The target was very short patch repair endonuclease.

Target sequence: MSDNMTREERSKQMALVKNKNTKPEVELKHLFWKLGYHYRYSNWSKLPGKPDLVFVKRKKVVFLHGCFWHRHPGCSNTRLPKSNVEFWEKKLSQNVFHDREVYKQLTQLGWEYLIIWECEMKKSNRTSLEKRIHLFMDGDKYDH

Starting minibinder sequence: DEDEDEDLTEDEIGHRFMEIADEVPDPAEVRRRMLRVIRRNDIENPFILSALLEYERLVIAGQ

Predicted starting complex, target first:
């Protein structure tokens, strides 16, 4: 049931990518589609962490993480304010801990995962991002 | 234009939350403004929602 809705949703989201304020989630879905990788589910609640994209036949998932909310190491978007620092440190650390548990659970279930940060969706980073996506999605073809 | 908090990324919502929390002393007003931002952007990320609830609870319990 949700599969037909998901395919129709993908087509609609691709048509909407004309807006300059297109959400990174929509851009991510469009990018994977454009590169030839068609996910089966998005935000699938049956897997730990509700991965943004799920490729069932490949047993691979993709997360789009906000740099602030998931504390992207070395990223300028992770700066905390001068006030309420203890609150923000606690909440962001909890999210990082939760992420680590999600990745562990996915690996235990036999899934591979790729993390894409919001800052990587910028146009200046697109070539490097596409290289990472291809390596992740097609890296199995180059088994050692 | 500036009243339209649409098409924000999750990071932009986080920065907006920090701005509002620094600017607005009443945590109930912080909550009301952030709920509007969350609704306008179709945010389903439970960590963002829980951070808002915890912020209000912490301020009410501590003050």
């Amino acid at each position: 049931m949700s599969d037909n809705m998901t395919r129709e949703e993908r087509s609609k989201q691709m048509a909407l990518v004309k807006n300059k304020n297109t959400k990174p989630e929509v851009e991510l879905k469009h990018l994977f589609w454009k590169l030839g990788y068609h996910y089966r589910y998005s935000n699938w609640s049956k897997l730990p962490g509700k991965p943004d994209l799920v490729f069932v036949k490949r047993k691979k998932v993709v997360f789009l993480h906000g740099c602030f909310w998931h504390r992207h190491p070395g990223c300028s978007n992770t700066r905390l304010p001068k006030s309420n620092v203890e609150f923000w440190e606690k909440k962001l650390s909890q999210n990082v801990f939760h992420d680590r548990e999600v990745y562990k659970q996915l690996t235990q279930l036999g899934w591979e995962y790729l993390i894409i940060w919001e800052c990587e969706m910028k146009k200046s980073n697109r070539t490097s991002l596409e290289k990472r996506i291809h390596l992740f999605m097609d890296g199995d073809k180059y088994d050692h | 234009d500036e009243d339209e908090d649409e098409d924000l990324t999750e990071d932009e919502i986080g920065h907006r939350f920090m701005e509002i929390a620094d600017e607005v002393p009443d945590p109930a007003e912080v909550r009301r403004r952030m709920l509007r931002v969350i609704r306008r952007n179709d945010i389903e990320n439970p960590f963002i929602l829980s951070a808002l609830l915890e912020y209000e609870r912490l301020v009410i319990a501590g003050q």

All structures were computed, and the effect of each replacement was inferred from the predicted interface rather than measured.

The first variant put tyrosine in place of the binder's Asp7 and threonine in place of Asn41, a pair predicted to destabilize the complex. Asp7, in a loop, had only grazed the target's Asn21, whereas the tyrosine lay against target Lys23 and Pro24. In helix 2, however, position 41 lost its backbone hydrogen bond to Lys23, and farther off the binder's Asp22 lost its bond to target Ser83. The new packing apparently did not repay such losses, though neither replacement could be blamed alone. The starting design remained the baseline.

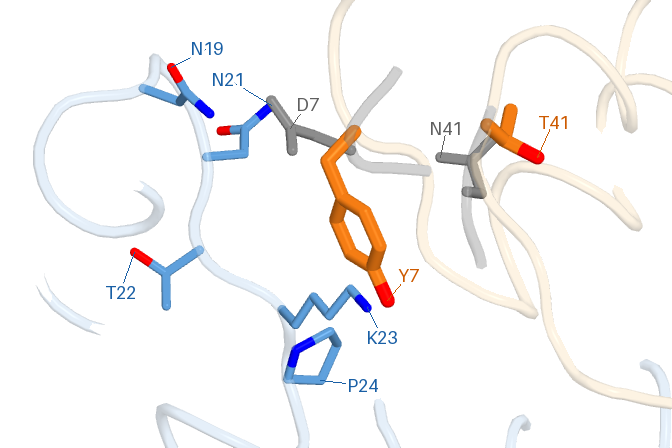
Tyrosine in place of Asp7 and threonine in place of Asn41, with old side chains gray, new ones orange, and target residues, including Asn21, Lys23 and Pro24, blue. These views use one predicted model apiece and draw its polar contacts as dashes; some don't hold up in repeat predictions, and the text doesn't count them.

Isoleucine in place of Thr9 was expected to reduce affinity. This loop threonine had rested against the target's Pro24 while hydrogen-bonding to its Glu118. Isoleucine is larger and has no hydroxyl to offer a carboxylate, a plausible cause, although the variant could not be placed reliably on the target.

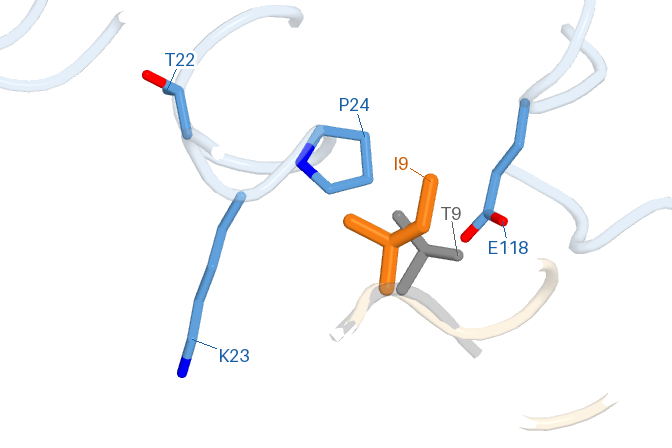
Isoleucine in place of Thr9, with target Pro24 and Glu118.

With lysine in place of Ala51, in helix 3, the complex was predicted to be less stable. The alanine's methyl group had fitted against the target's Trp69 and Lys91. No dependable binding geometry emerged, but a long cationic side chain would probably crowd the first and repel the second.

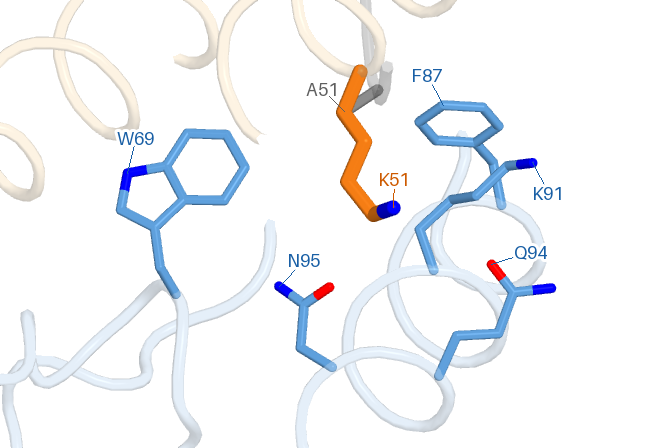
Lysine in place of Ala51, with target Trp69, Phe87 and Lys91.

Glutamate in place of Asp11, together with aspartate in place of Tyr55, was expected to reduce affinity sharply. Asp11, in helix 1, had hydrogen-bonded to the backbone of the target's Cys67 and Phe68, and Tyr55, in helix 3, had leaned on target Phe87. An extra methylene may have misaligned those bonds, and a small carboxylate is a poor partner for a phenyl ring. The modelled arrangement was uncertain, and the two effects could not be separated.

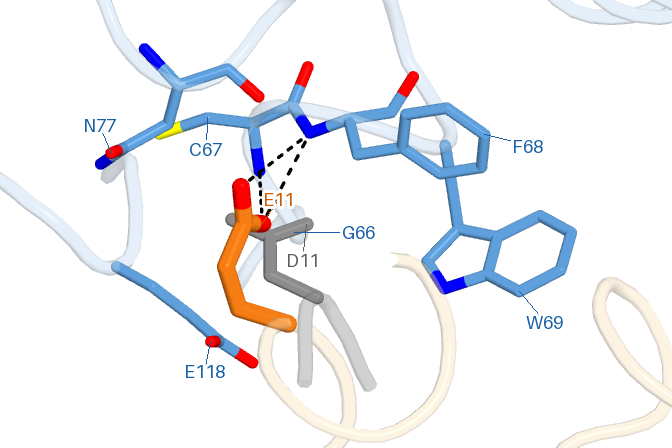
Glutamate in place of Asp11, with target Cys67, Phe68 and Glu118.

Glutamate in place of Asp42 left predicted affinity essentially unchanged and was not retained. The loop aspartate had only brushed the target's Lys23, and the glutamate found no lasting partner, as befits a position on the rim of an interface.

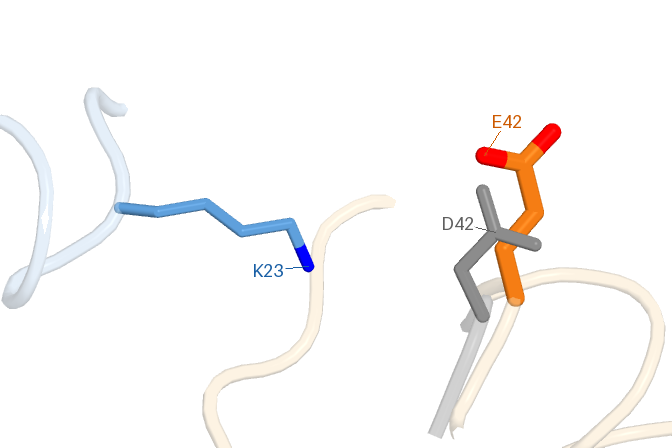
Glutamate in place of Asp42, with target Lys23.

A variant with glutamate in place of Phe17 and valine in place of Ala21, both in helix 1, was predicted to destabilize the complex severely. Phe17 had packed against the target's Trp88, while Ala21 had made no consistent contact. Exchanging an aromatic partner of tryptophan for a charge was the likelier cause, but the binder's placement was unreliable and the valine may have contributed.

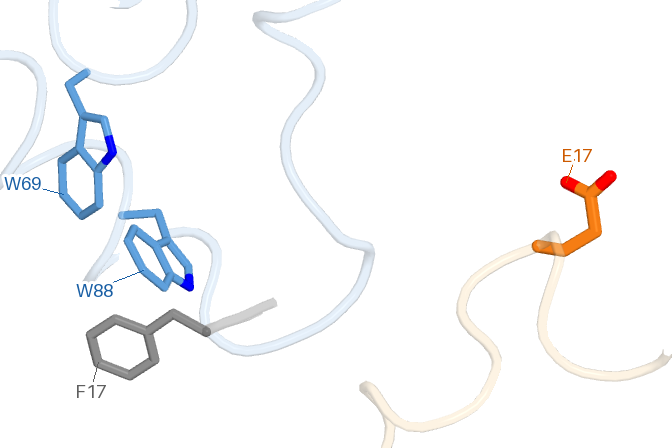
Glutamate in place of Phe17, with the variant superimposed on the earlier pose beside target Trp69 and Trp88.

Asparagine in place of Asp7 and valine in place of Ile48 made no appreciable difference to expected affinity. Position 7 still skimmed the target's Asn21, and the valine, in helix 3, reached target Trp69 as isoleucine had. That contact seemed to tolerate a slightly smaller branched side chain. The baseline stayed as it was.

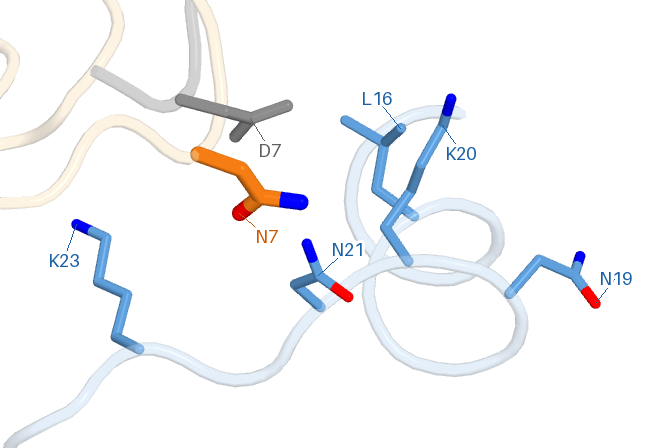
Asparagine in place of Asp7, with target Asn19, Asn21 and Lys23.

When asparagine in place of Asp7 was paired with valine in place of Thr9, affinity was expected to fall. Valine, nearly threonine's shape, kept the contact with the target's Pro24 but could not hydrogen-bond to Glu118. The bond from binder Asp22 to target Ser83 also disappeared. Since the asparagine had just appeared harmless, the result pointed, as isoleucine had, to the missing hydroxyl.

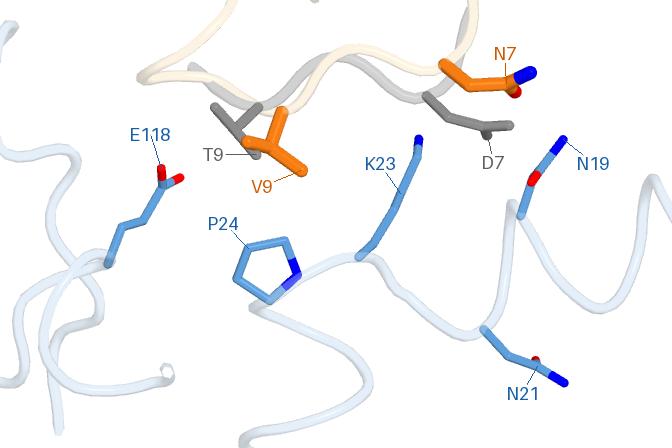
Valine in place of Thr9 and asparagine in place of Asp7, with target Asn21, Pro24 and Glu118.

Valine in place of Asp11 was predicted to destabilize the complex greatly, and yielded no trustworthy pose. It removed a negative charge from the vicinity of the target's Glu118, but also the carboxylate that had engaged the backbone of Cys67 and Phe68. Those hydrogen bonds presumably mattered much more than the repulsion.

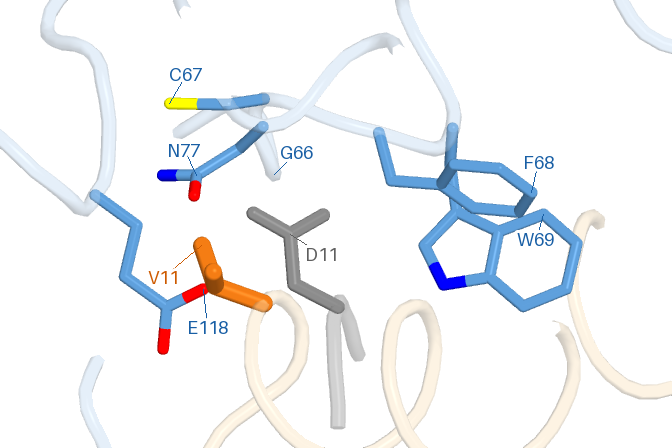
Valine in place of Asp11, with target Cys67, Phe68 and Glu118.

Glutamate in place of Leu58, in helix 3, was expected to enhance affinity. Like the leucine, it lay against the target's Phe87, and it added a salt bridge to target Lys90. Glutamate probably suited the site because its methylenes can pack while its tip pairs with a charge. Other contacts rearranged, with binder Phe17 reaching target Trp69 and binder Met18 leaving target Trp88. This variant became the baseline.

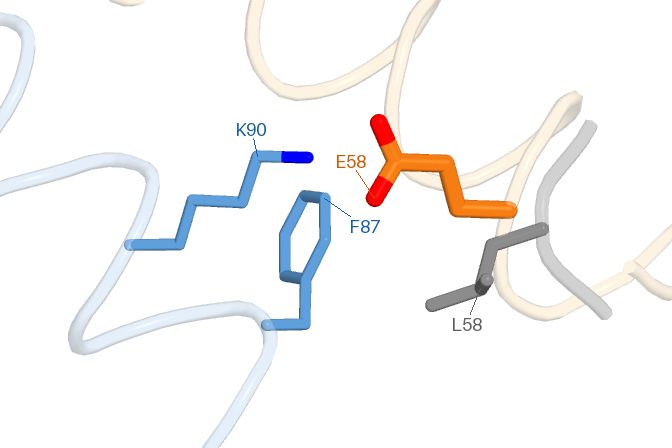
Glutamate in place of Leu58, with target Phe87 and Lys90.

Alanine in place of Gly14, in helix 1, lowered the predicted stability of the complex. Glycine had scarcely met the target's Phe68 and Trp69, and the added methyl group pressed against both. The contacts alone did not explain the loss, though the helix may have needed to approach this loop more closely than a side chain allowed.

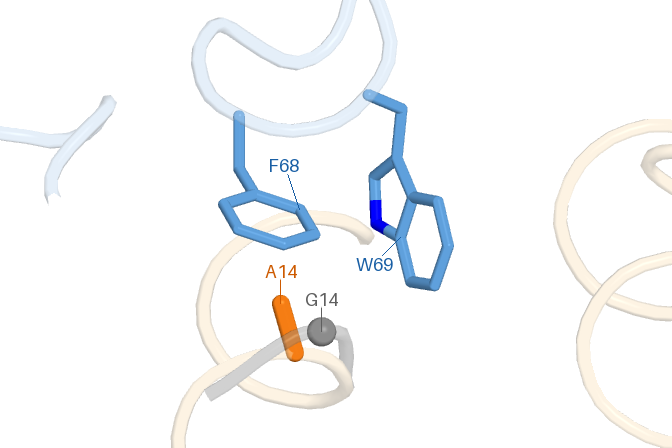
Alanine in place of Gly14, with target Phe68 and Trp69.

Lysine in place of Glu10, combined with tyrosine in place of Arg40, was predicted to stabilize the complex. Glu10, in helix 1, had held its negative charge near the target's Glu118. Lysine kept the backbone hydrogen bond to target Trp69, formed a salt bridge with target Glu25 and bonded to the backbone of target Leu64. Position 40, in helix 2, had no regular partner before or after. Better charge matching was thus a reasonable explanation, though not an isolated one, and both replacements entered the baseline.

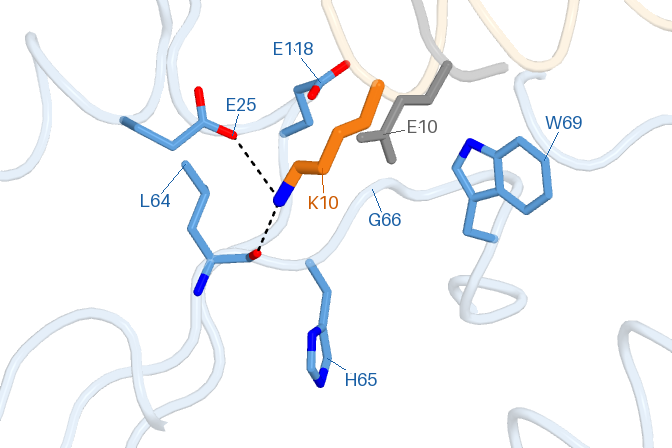
Lysine in place of Glu10, with target Glu25, Leu64, Trp69 and Glu118.

Alanine in place of Gly14 along with tyrosine in place of Phe17 was expected to reduce affinity substantially. The alanine again met the target's Phe68 and Trp69, and the tyrosine touched Pro81 as well as Trp88. The binder shifted, losing the packing of its His15 and Met18 against target Asn77 and Leu80, and the backbone bond from its Ala21 to target Ser83. Added bulk may have displaced helix 1.

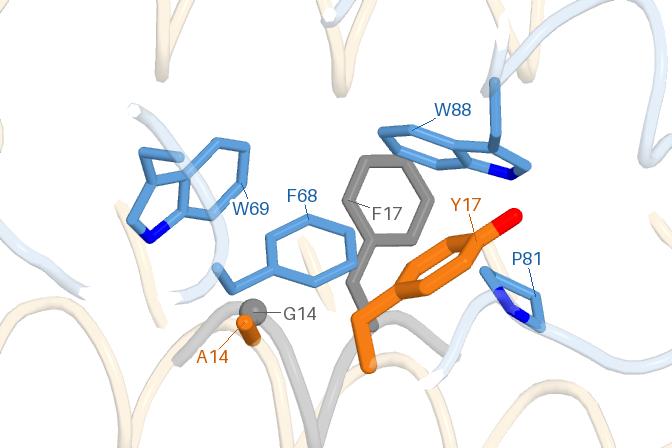
Tyrosine in place of Phe17 and alanine in place of Gly14, with target Phe68, Trp69, Pro81 and Trp88.

Tyrosine in place of Phe17, on its own, was predicted to destabilize the complex strongly. The ring still met the target's Trp88, while binder Met18 again parted from target Leu80. Such modest changes hardly accounted for so large an effect, but the hydroxyl may have been poorly accommodated in a snug, nonpolar site.

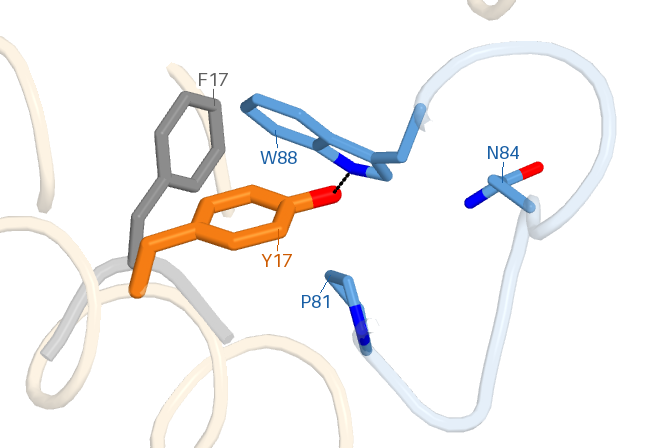
Tyrosine in place of Phe17, with the old binder superimposed on the new pose beside target Pro81, Asn84 and Trp88.

Aspartate in place of Lys10, with tyrosine in place of Phe17, was expected to reduce affinity. Position 10 kept its backbone bond to the target's Trp69 but lost its links to Glu25, Leu64 and Glu118, while the tyrosine stayed against target Trp88. The penalty was nevertheless milder than for tyrosine alone. The contacts left this unexplained, which cautioned against attributing too much to the lysine's charge.

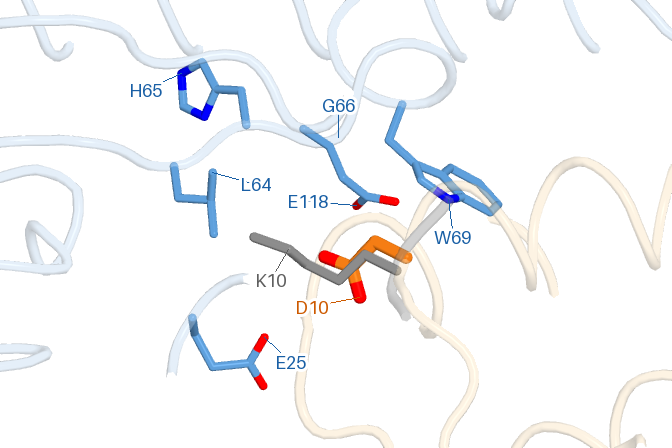
Aspartate in place of Lys10, with target Glu25, Leu64, Trp69 and Glu118.

For alanine in place of Phe47, the prediction was a less stable complex. The phenyl ring had extended from helix 3 to the target's His70 and Asn95, whereas alanine made only glancing contact with target Trp69, Lys91 and Asn95. A methyl group was probably too small to cover this surface.

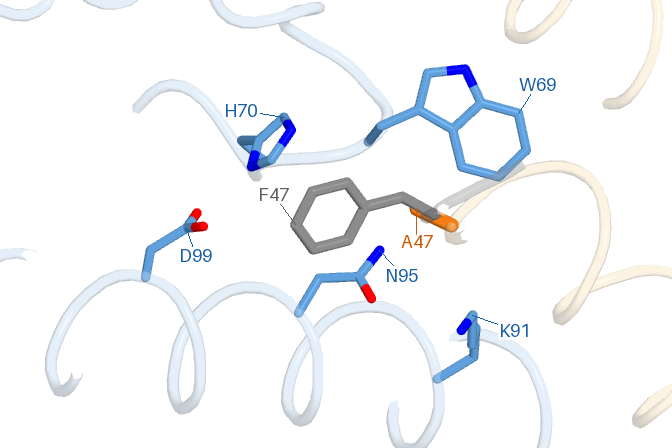
Alanine in place of Phe47, with target Trp69, His70, Lys91 and Asn95.

Serine in place of Glu23 and glycine in place of Ala51 together reduced expected affinity. Position 23, in helix 1, had no persistent contact in either form. Glycine gave up alanine's packing against the target's Trp69 and Lys91 and may also have loosened helix 3, making it the more likely cause.

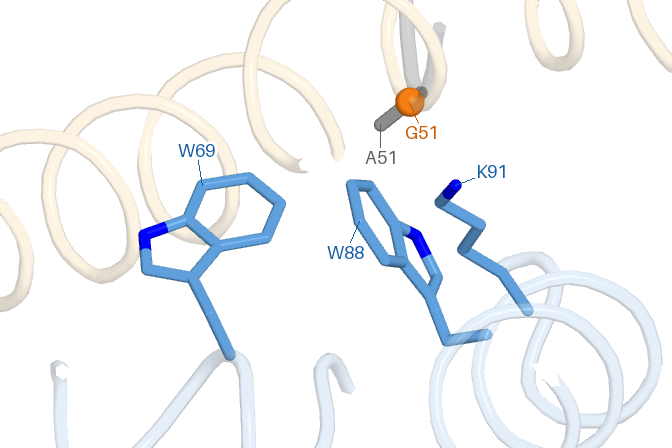
Glycine in place of Ala51, with target Trp69, Trp88 and Lys91.

Tyrosine in place of Glu4 and threonine in place of Ala21 were expected to enhance affinity. Neither residue at loop position 4 engaged the target consistently. Thr21 kept alanine's backbone hydrogen bond to target Ser83, added one to Asn84, packed against Asn84 and Trp88, and hydrogen-bonded to the latter. Its methyl and hydroxyl groups plausibly suited this partly polar site, although some helix 3 packing was lost and the threonine was not tested alone. Both replacements were kept.

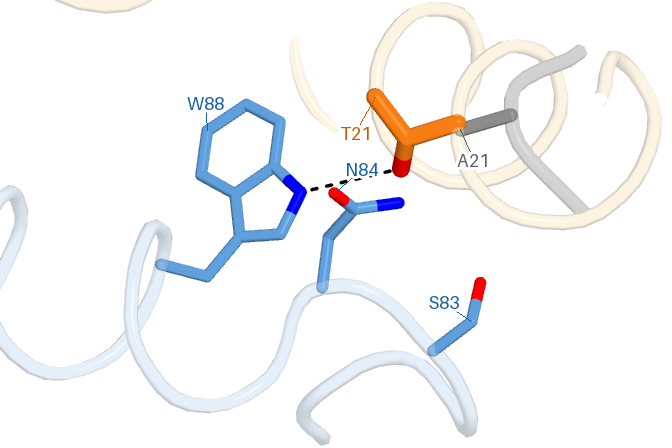
Threonine in place of Ala21, with target Ser83, Asn84 and Trp88.

That variant was the best overall. It differed from the start by Tyr4, Lys10, Thr21, Tyr40 and Glu58, and was predicted to form a far more stable complex, with a confidently modelled interface.

Final sequence: DEDYDEDLTKDEIGHRFMEITDEVPDPAEVRRRMLRVIRYNDIENPFILSALLEYEREVIAGQ

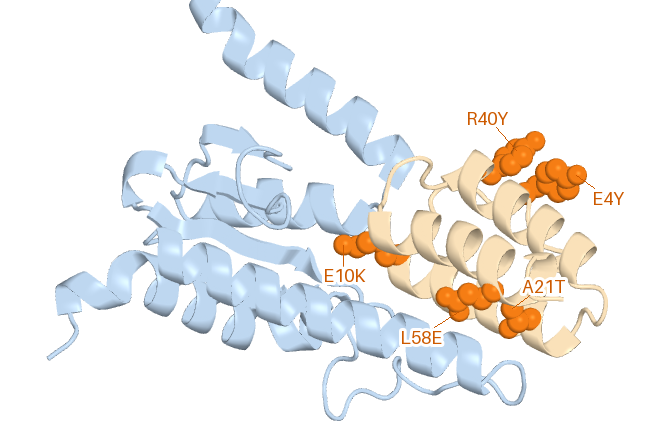
The whole final complex, with the target pale blue, the binder pale orange and side chains that differ from the start as orange spheres.

The predictions favored a binder anchored by precise polar contacts: a hydroxyl at position 9 for the target's Glu118, and aspartate at 11 for the backbone of target Cys67 and Phe68. Lysine at 10, facing target Glu25, and threonine at 21, facing target Asn84 and Trp88, were also favored, though each arrived with a second replacement. Across the target's aromatic surface, the preferred design placed Phe17, Met18, Phe47 and Tyr55, with a branched aliphatic residue at 48, glycine at 14 and alanine at 51. Binder glutamates at 54 and 58 paired with target Lys91 and Lys90. The predictions argued against aliphatic residues at 9 or 11, a methyl group at 14, tyrosine at 17, truncation at 47 and lysine at 51. Less directly, paired replacements also weighed against acids at 17 or 55 and glycine at 51.